Mutating a minibinder against an M48 family peptidase

The surface this 63-residue minibinder covered, on an M48 family peptidase from a Betaproteobacteria bacterium, consisted of an exposed strand edge and a largely hydrophobic helical face beside it. All structures and binding outcomes here came from prediction, and none was measured.

Target sequence: MADAGSRRATATTTPLRVGTQQQRLTLTHGRALDAIAALQHWLKAEGRRHLPDWLALVAADTGHRYTTVSVRLQRSRWGSCSSSGRISLNAKLLMLPPDAVRYVLVHELAHTVHMNHSRAFWSEVARHQPDWREQVRVVKARAPALPAWVHAHAKPPANLR

Starting binder: MIKIIRFNGLIIQVYSYYDEEDKKTKYVLRVSTENGVGKSFVEFVSDNEKDIEKLLKFIIRKR

A model of the two together, with the target as the first chain:
């Protein structure tokens, strides 16, 4: 039996095994930009640690196949899928409720069989995520509410140096 | 004393402790995702409480 300081198996709606990544930074002489970089690095690392496995589990559940997955932290979309099945996921997905994350994953997986947002595409999404309309609403509500540091510049622009 | 703030899918914990080795009070701000509390986090530690207060205000700023 694992003790209270160690978690094994799924502890949430995400089907992740226990894995901890602890980072401690001493905030001395540092500026807010140093904290931004640390927070962004941590969020990106968390995304890379958990989102590919999460995608693989959802894909197994839905029966979709994809070629590669990458994780980035970007101002733009929550995810994308190329015509060749290359899926890109945004680490900020971790700031959504789990059902909303699942919806985004299903959305990108549906692109492996329907590249356009046609009626067939939405039928595919609905087959695997029946409440997708609610999850679209959740994602839209959360996007403008993200904290400023998620997309802040970690370094000054070069022309200001 | 532990202060817990829930903000946009994050759990932010603010607390202090006495560091026996440094013989100083340390002020801590810990950030986790809601699903990662107790498992994965980033912490910021300072000897100065004001550093942690400023960081908290910065982290929760939406603009």

The binder's fourth strand paired with the target's backbone from Q21 to L27. Binder L10, V31, V42 and F44 covered the helical face around target L39 and W42, while F58 and I59 on the binder's helix reached target W149. Each variant was made from, and compared with, the current lead, initially this design.

S40->T + F44->V was predicted to bind more weakly. Binder F44 had rested against target L25, A35, A38 and L39, whereas valine reached only L27 and A35. Threonine kept the hydrogen bond to target E46 but traded the Q21 backbone for W42, and the binder shifted. Lost hydrophobic coverage was a plausible cause, though neither mutation was tried alone.

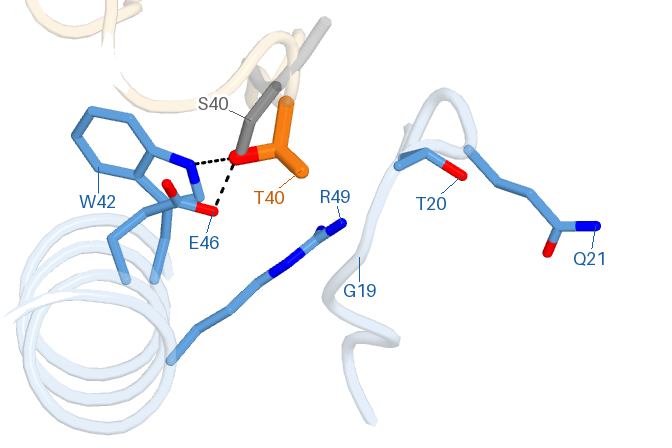
S40->T near target Q21, W42 and E46, with the old side chain gray, the new one orange and target residues blue. In every panel, a dashed line is a polar contact in that particular model; the description keeps to bonds found in a majority of the models.

With N8->F + S32->D + I59->T, predicted affinity decreased sharply. Phenylalanine lay against target R142 and A145 but could not replace asparagine's hydrogen bond to the A145 backbone. Binder position 32 stayed marginal. Threonine kept the backbone bond to target W149 while losing isoleucine's packing against L39 and W149, suggesting that a small polar group suited this greasy patch poorly.

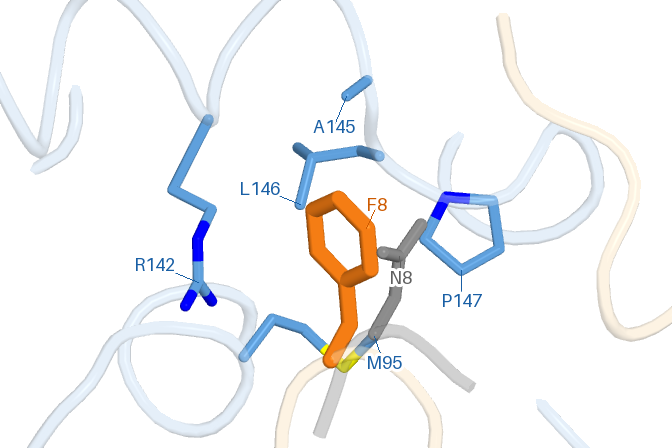
N8->F beside target R142, A145 and P147.

F41->A + F58->V left the modelled interaction about the same and was not kept. Alanine lost side-chain contact with target Q22 but preserved the strand pairing, which uses backbone atoms. Valine still met target A32 and I36, though no longer W149. Both rings looked dispensable, although new contacts in the shifted pose may have compensated.

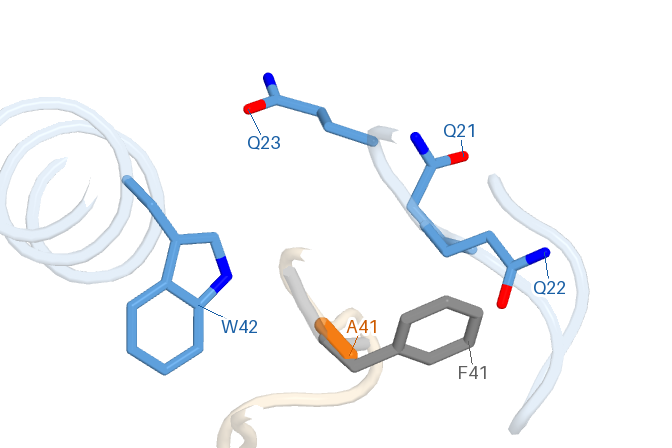
F41->A alongside target Q21, Q22 and Q23.

The calculation disfavored K39->R + F41->M. Binder position 39 only grazed the target with either side chain. Methionine retained the packing against target Q22 and the backbone pairing with Q23, but the pairing with Q21 disappeared as the binder moved. Fraying at that end of the strand may have contributed.

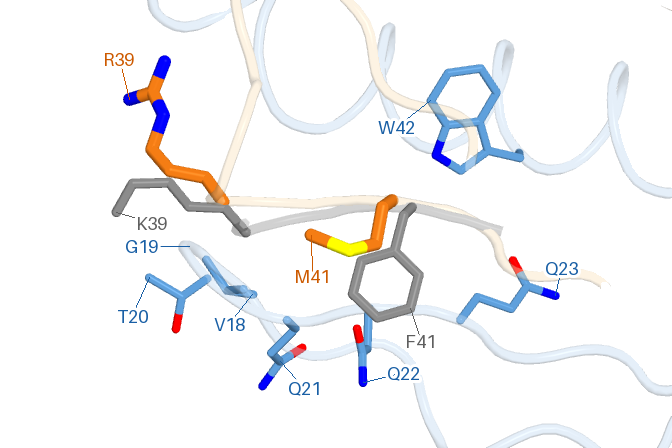
K39->R and F41->M near target T20, Q21, Q22 and Q23.

F44->Y + R61->E was much less likely to bind, by the model. Tyrosine contacted target L27 and A35, giving up L25, A38 and L39, while glutamate kept arginine's backbone bond to target A148. The added hydroxyl may have been hard to bury among nonpolar side chains, but the charge reversal could also have mattered.

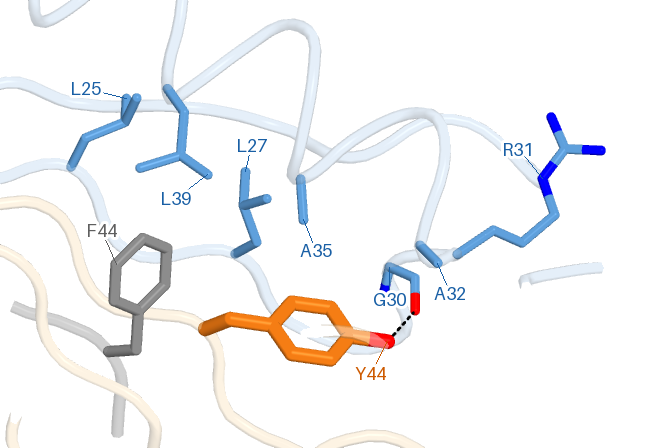
F44->Y among target L25, L27, A35 and L39.

The modelled interaction got weaker with Y17->D + G38->F + F41->W. Binder position 17 had no lasting target contact before or after. The new phenylalanine reached target H50 and L94, and tryptophan still lay against Q22, but its backbone no longer paired with Q21 and Q23. The extra packing apparently did not cover the cost.

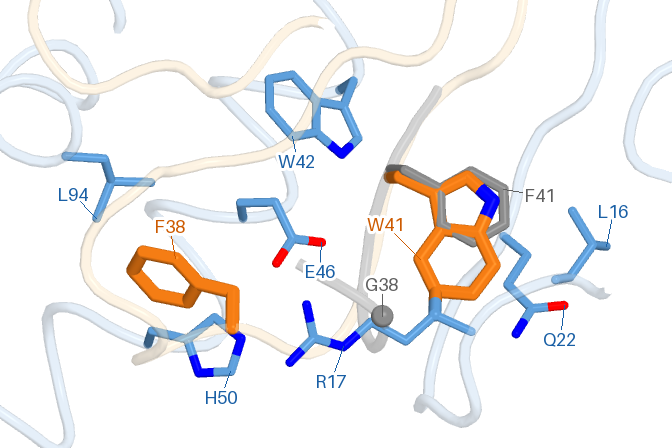
G38->F and F41->W with target Q22, H50 and L94.

F44->Y + I59->Q was strongly disfavored by the calculation. The binder could not be placed reliably, so there were no new contacts to read. Both mutations added polarity where the binder had packed against target L39, a possible reason for the result.

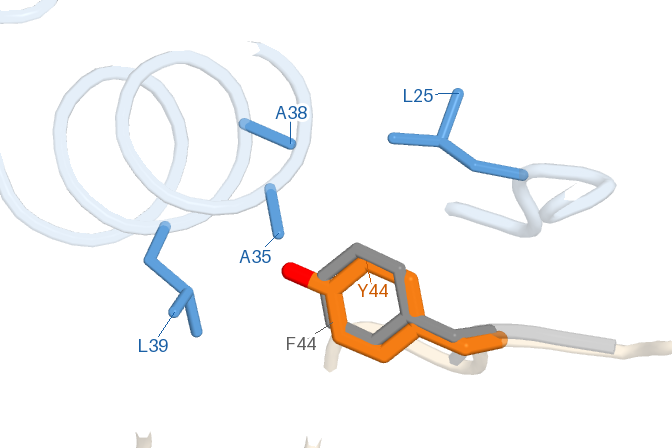
F44->Y, overlaid on the earlier design's pose, with target L25, A35, A38 and L39.

With N8->G + G9->Q + N35->P, predicted affinity increased. The binder shifted, and its position 8 left target A145 for a backbone bond with M95. Where glycine 9 had hardly made contact, glutamine lay against target W54 and P98 and bonded backbone to backbone with L94. Binder L10 also gained target L43 and L94, while the proline made no steady contact. Moving the flexible glycine may have let the turn fit better. This variant became the current lead.

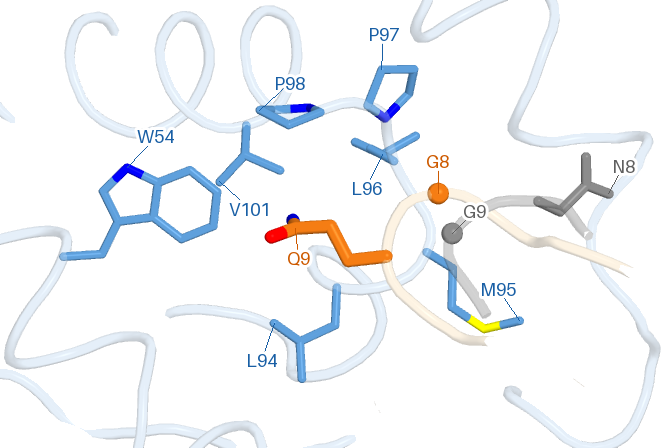
N8->G and G9->Q beside target W54, L94, M95 and P98.

L10->F + F41->W + S46->N was predicted to bind far more weakly. Phenylalanine kept leucine's target partners (W42, L43, L94 and M95), tryptophan added backbone pairing with Q21, and asparagine bonded to the L27 backbone. Those contacts did not explain the drop. The pose did move, separating binder Q9 from target P98 and binder T33 from target E46, perhaps through crowding.

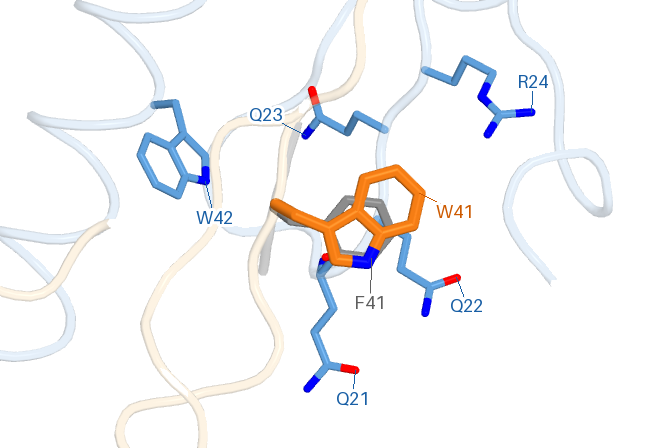
F41->W along target Q21 to R24.

V31->R + I59->V made the modelled interaction much weaker, and no dependable binding geometry emerged. Binder V31 had sat against target L39 and W42, where a long, charged arginine would probably be costly to bury. The mutation at binder position 59, facing target L39 and W149, was chemically milder, but this variant could not separate the two.

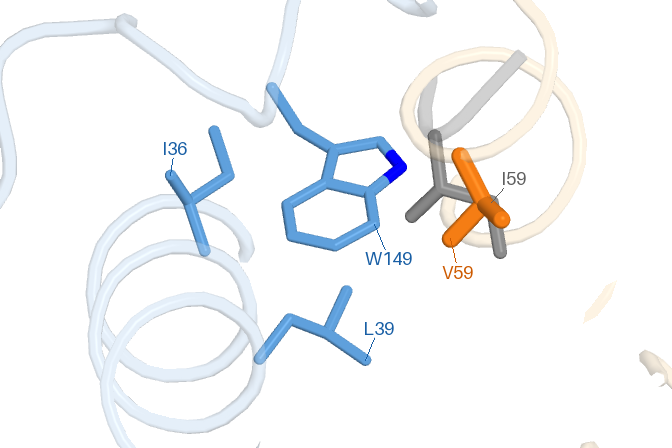
I59->V near target I36, L39 and W149.

For F7->M + L10->F, predicted affinity fell steeply. Methionine kept target M95 and P147 and added W149, while the ring at position 10 added target E46. However, the binder shifted and its G8 lost the backbone bond to target M95. As in the earlier L10->F variant, the bulkier side chain may have displaced the neighboring turn.

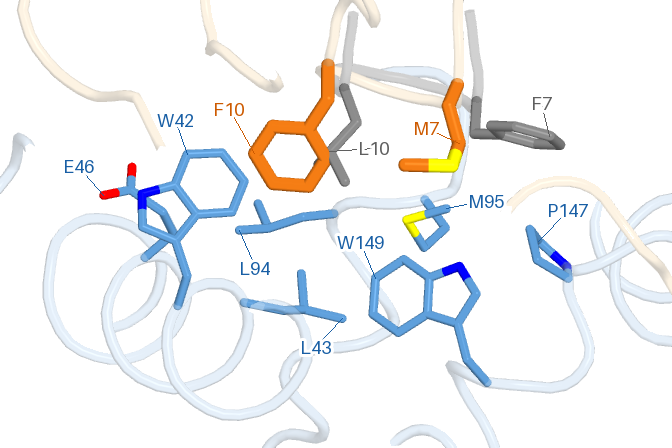
F7->M and L10->F among target W42, L94, M95 and P147.

The calculation heavily disfavored S40->N + R61->H. In the current lead, binder S40 hydrogen bonded to target W42 and E46, whereas asparagine here only leaned on R49. Histidine preserved the backbone bond to target A148, but the pose moved and binder G8 let go of target M95. Either mutation could have been responsible.

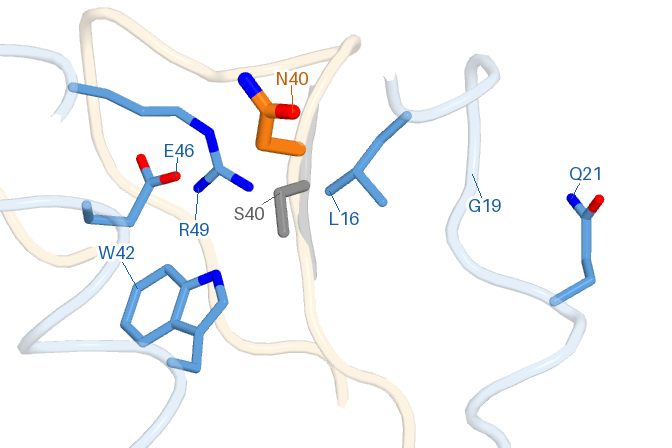
S40->N near target W42, E46 and R49.

L10->E + S40->A was far less likely to bind, by the model, which left the binder's placement uncertain. Glutamate put a charge where leucine had nestled among target W42, L43, L94 and M95, and alanine removed the hydroxyl that had bonded to W42 and E46. Both were plausible liabilities.

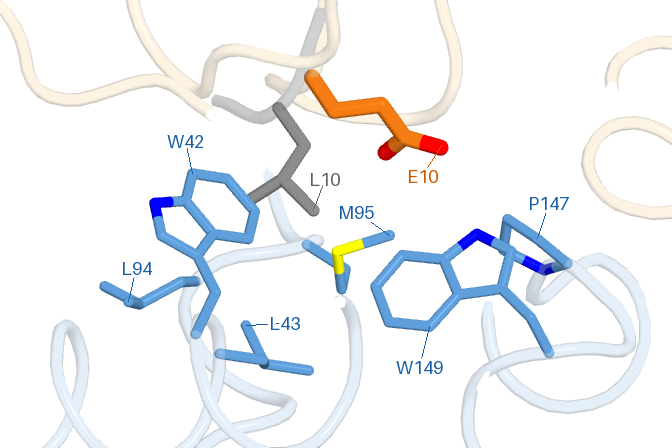
L10->E with target W42, L43, L94 and M95.

S40->N + V42->I was predicted to bind more tightly. Valine had touched only target W42 in the current lead, but isoleucine also reached Q23, A38 and L39, adding a carbon while keeping a branched shape that suits strands. This time asparagine hydrogen bonded to target E46 and the Q21 backbone, so its behavior seemed to depend on context. Fuller hydrophobic packing was a reasonable explanation, though not an isolated one, and both mutations were carried forward.

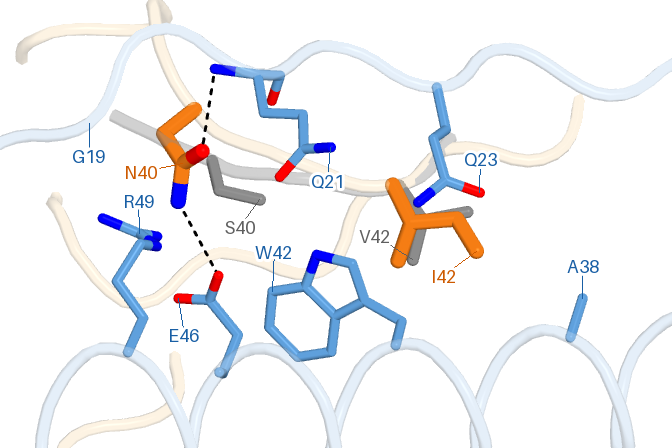
S40->N and V42->I with target Q21, Q23, A38, W42 and E46.

Predicted affinity decreased with Q9->M + I42->F. Methionine kept the backbone bond to target L94 but lacked the amide that had bonded to the L96 backbone. Phenylalanine gained target L25 and lost L39, and binder L10 stopped packing against target L43 and L94. The missing polar bond, an oversized ring, or both could have accounted for it.

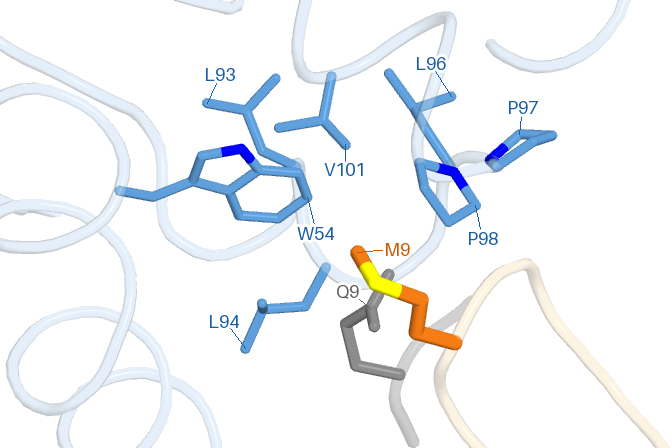
Q9->M beside target W54, L94, L96 and P98.

S32->M + T33->Y made no real difference to predicted affinity, so the current lead stayed. Binder position 32 still only brushed target W42. Tyrosine exchanged threonine's contacts with target W42 and E46, including a hydrogen bond to the latter, for packing against H50 and L94, perhaps a roughly even trade.

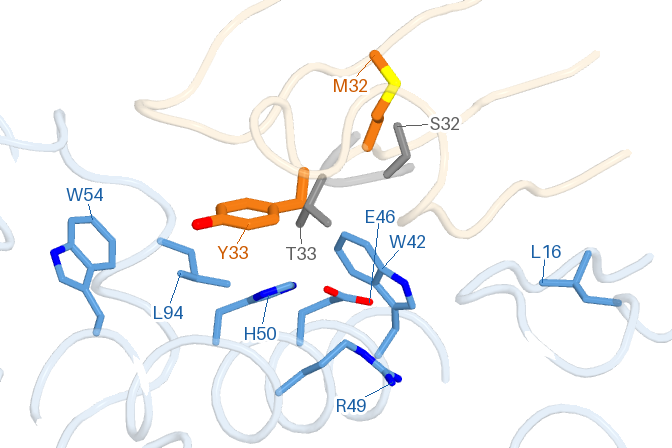
S32->M and T33->Y near target W42, E46, H50 and L94.

The calculation was indifferent to F58->I + R63->N, which was not adopted. Isoleucine held on to target I36 but lost P156, P157 and L160, and binder position 63 remained peripheral. This agreed with the earlier F58->V variant in suggesting that an aliphatic side chain could stand in for the ring.

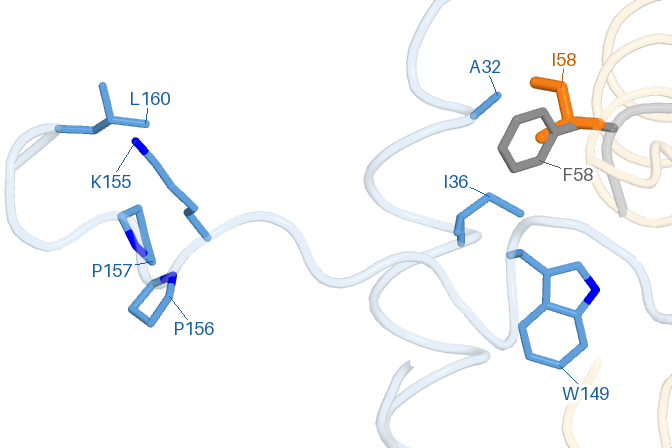
F58->I with target I36, P156, P157 and L160.

With G36->S + I59->V, the modelled interaction got stronger, and both mutations were kept. Glycine had made no stable contact, whereas serine hydrogen bonded to target E46 and H50, and neighboring binder P35 settled against H50. Valine preserved isoleucine's packing against target L39 and W149 and the backbone bond to W149. The new polar bonds were the likelier source of the gain, although serine was not tried alone. Valine's acceptability here also pointed to arginine as the trouble in V31->R + I59->V.

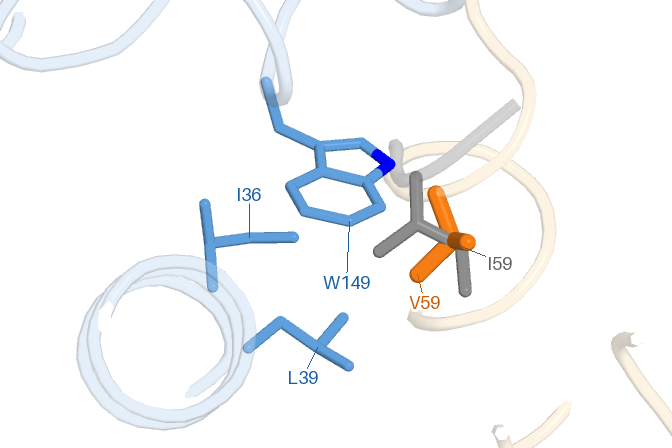
I59->V facing target I36, L39 and W149.

That variant was the best overall and was predicted to bind far more tightly than the start, with a confidently modelled interface. It carried N8->G + G9->Q + N35->P + G36->S + S40->N + V42->I + I59->V.

Final binder: MIKIIRFGQLIIQVYSYYDEEDKKTKYVLRVSTEPSVGKNFIEFVSDNEKDIEKLLKFVIRKR

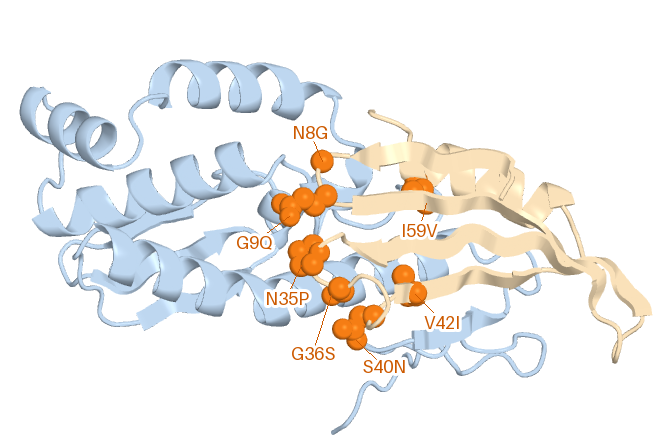
The whole final complex, with the target pale blue, the binder pale orange and side chains that differ from the start as orange spheres.

Taken together, the predictions favored a binder whose positions 41, 43 and 45 paired with the target's strand edge, with a salt bridge from binder E43 to target R24 alongside. Next to that, they favored closely fitting nonpolar side chains over target L39, W42, M95 and W149: leucine at binder position 10, valine at 31, isoleucine at 42, phenylalanine at 44, and valine or isoleucine at 59. Around the rim they favored loops able to hydrogen bond, with binder G8 and Q9 against the target's L94 to L96 backbone and binder S36 reaching target E46 and H50. Binder positions 41 and 58 tolerated smaller side chains.

The predictions disfavored variants with charged or polar groups at binder positions 10, 31, 44 or 59, aromatic rings at 10 or 42, valine at 44, or methionine or tryptophan at 41. Because mutations always came in combination, these preferences remained inferences. Added bulk often made new contacts without raising predicted affinity, particularly when backbone hydrogen bonds were lost in exchange.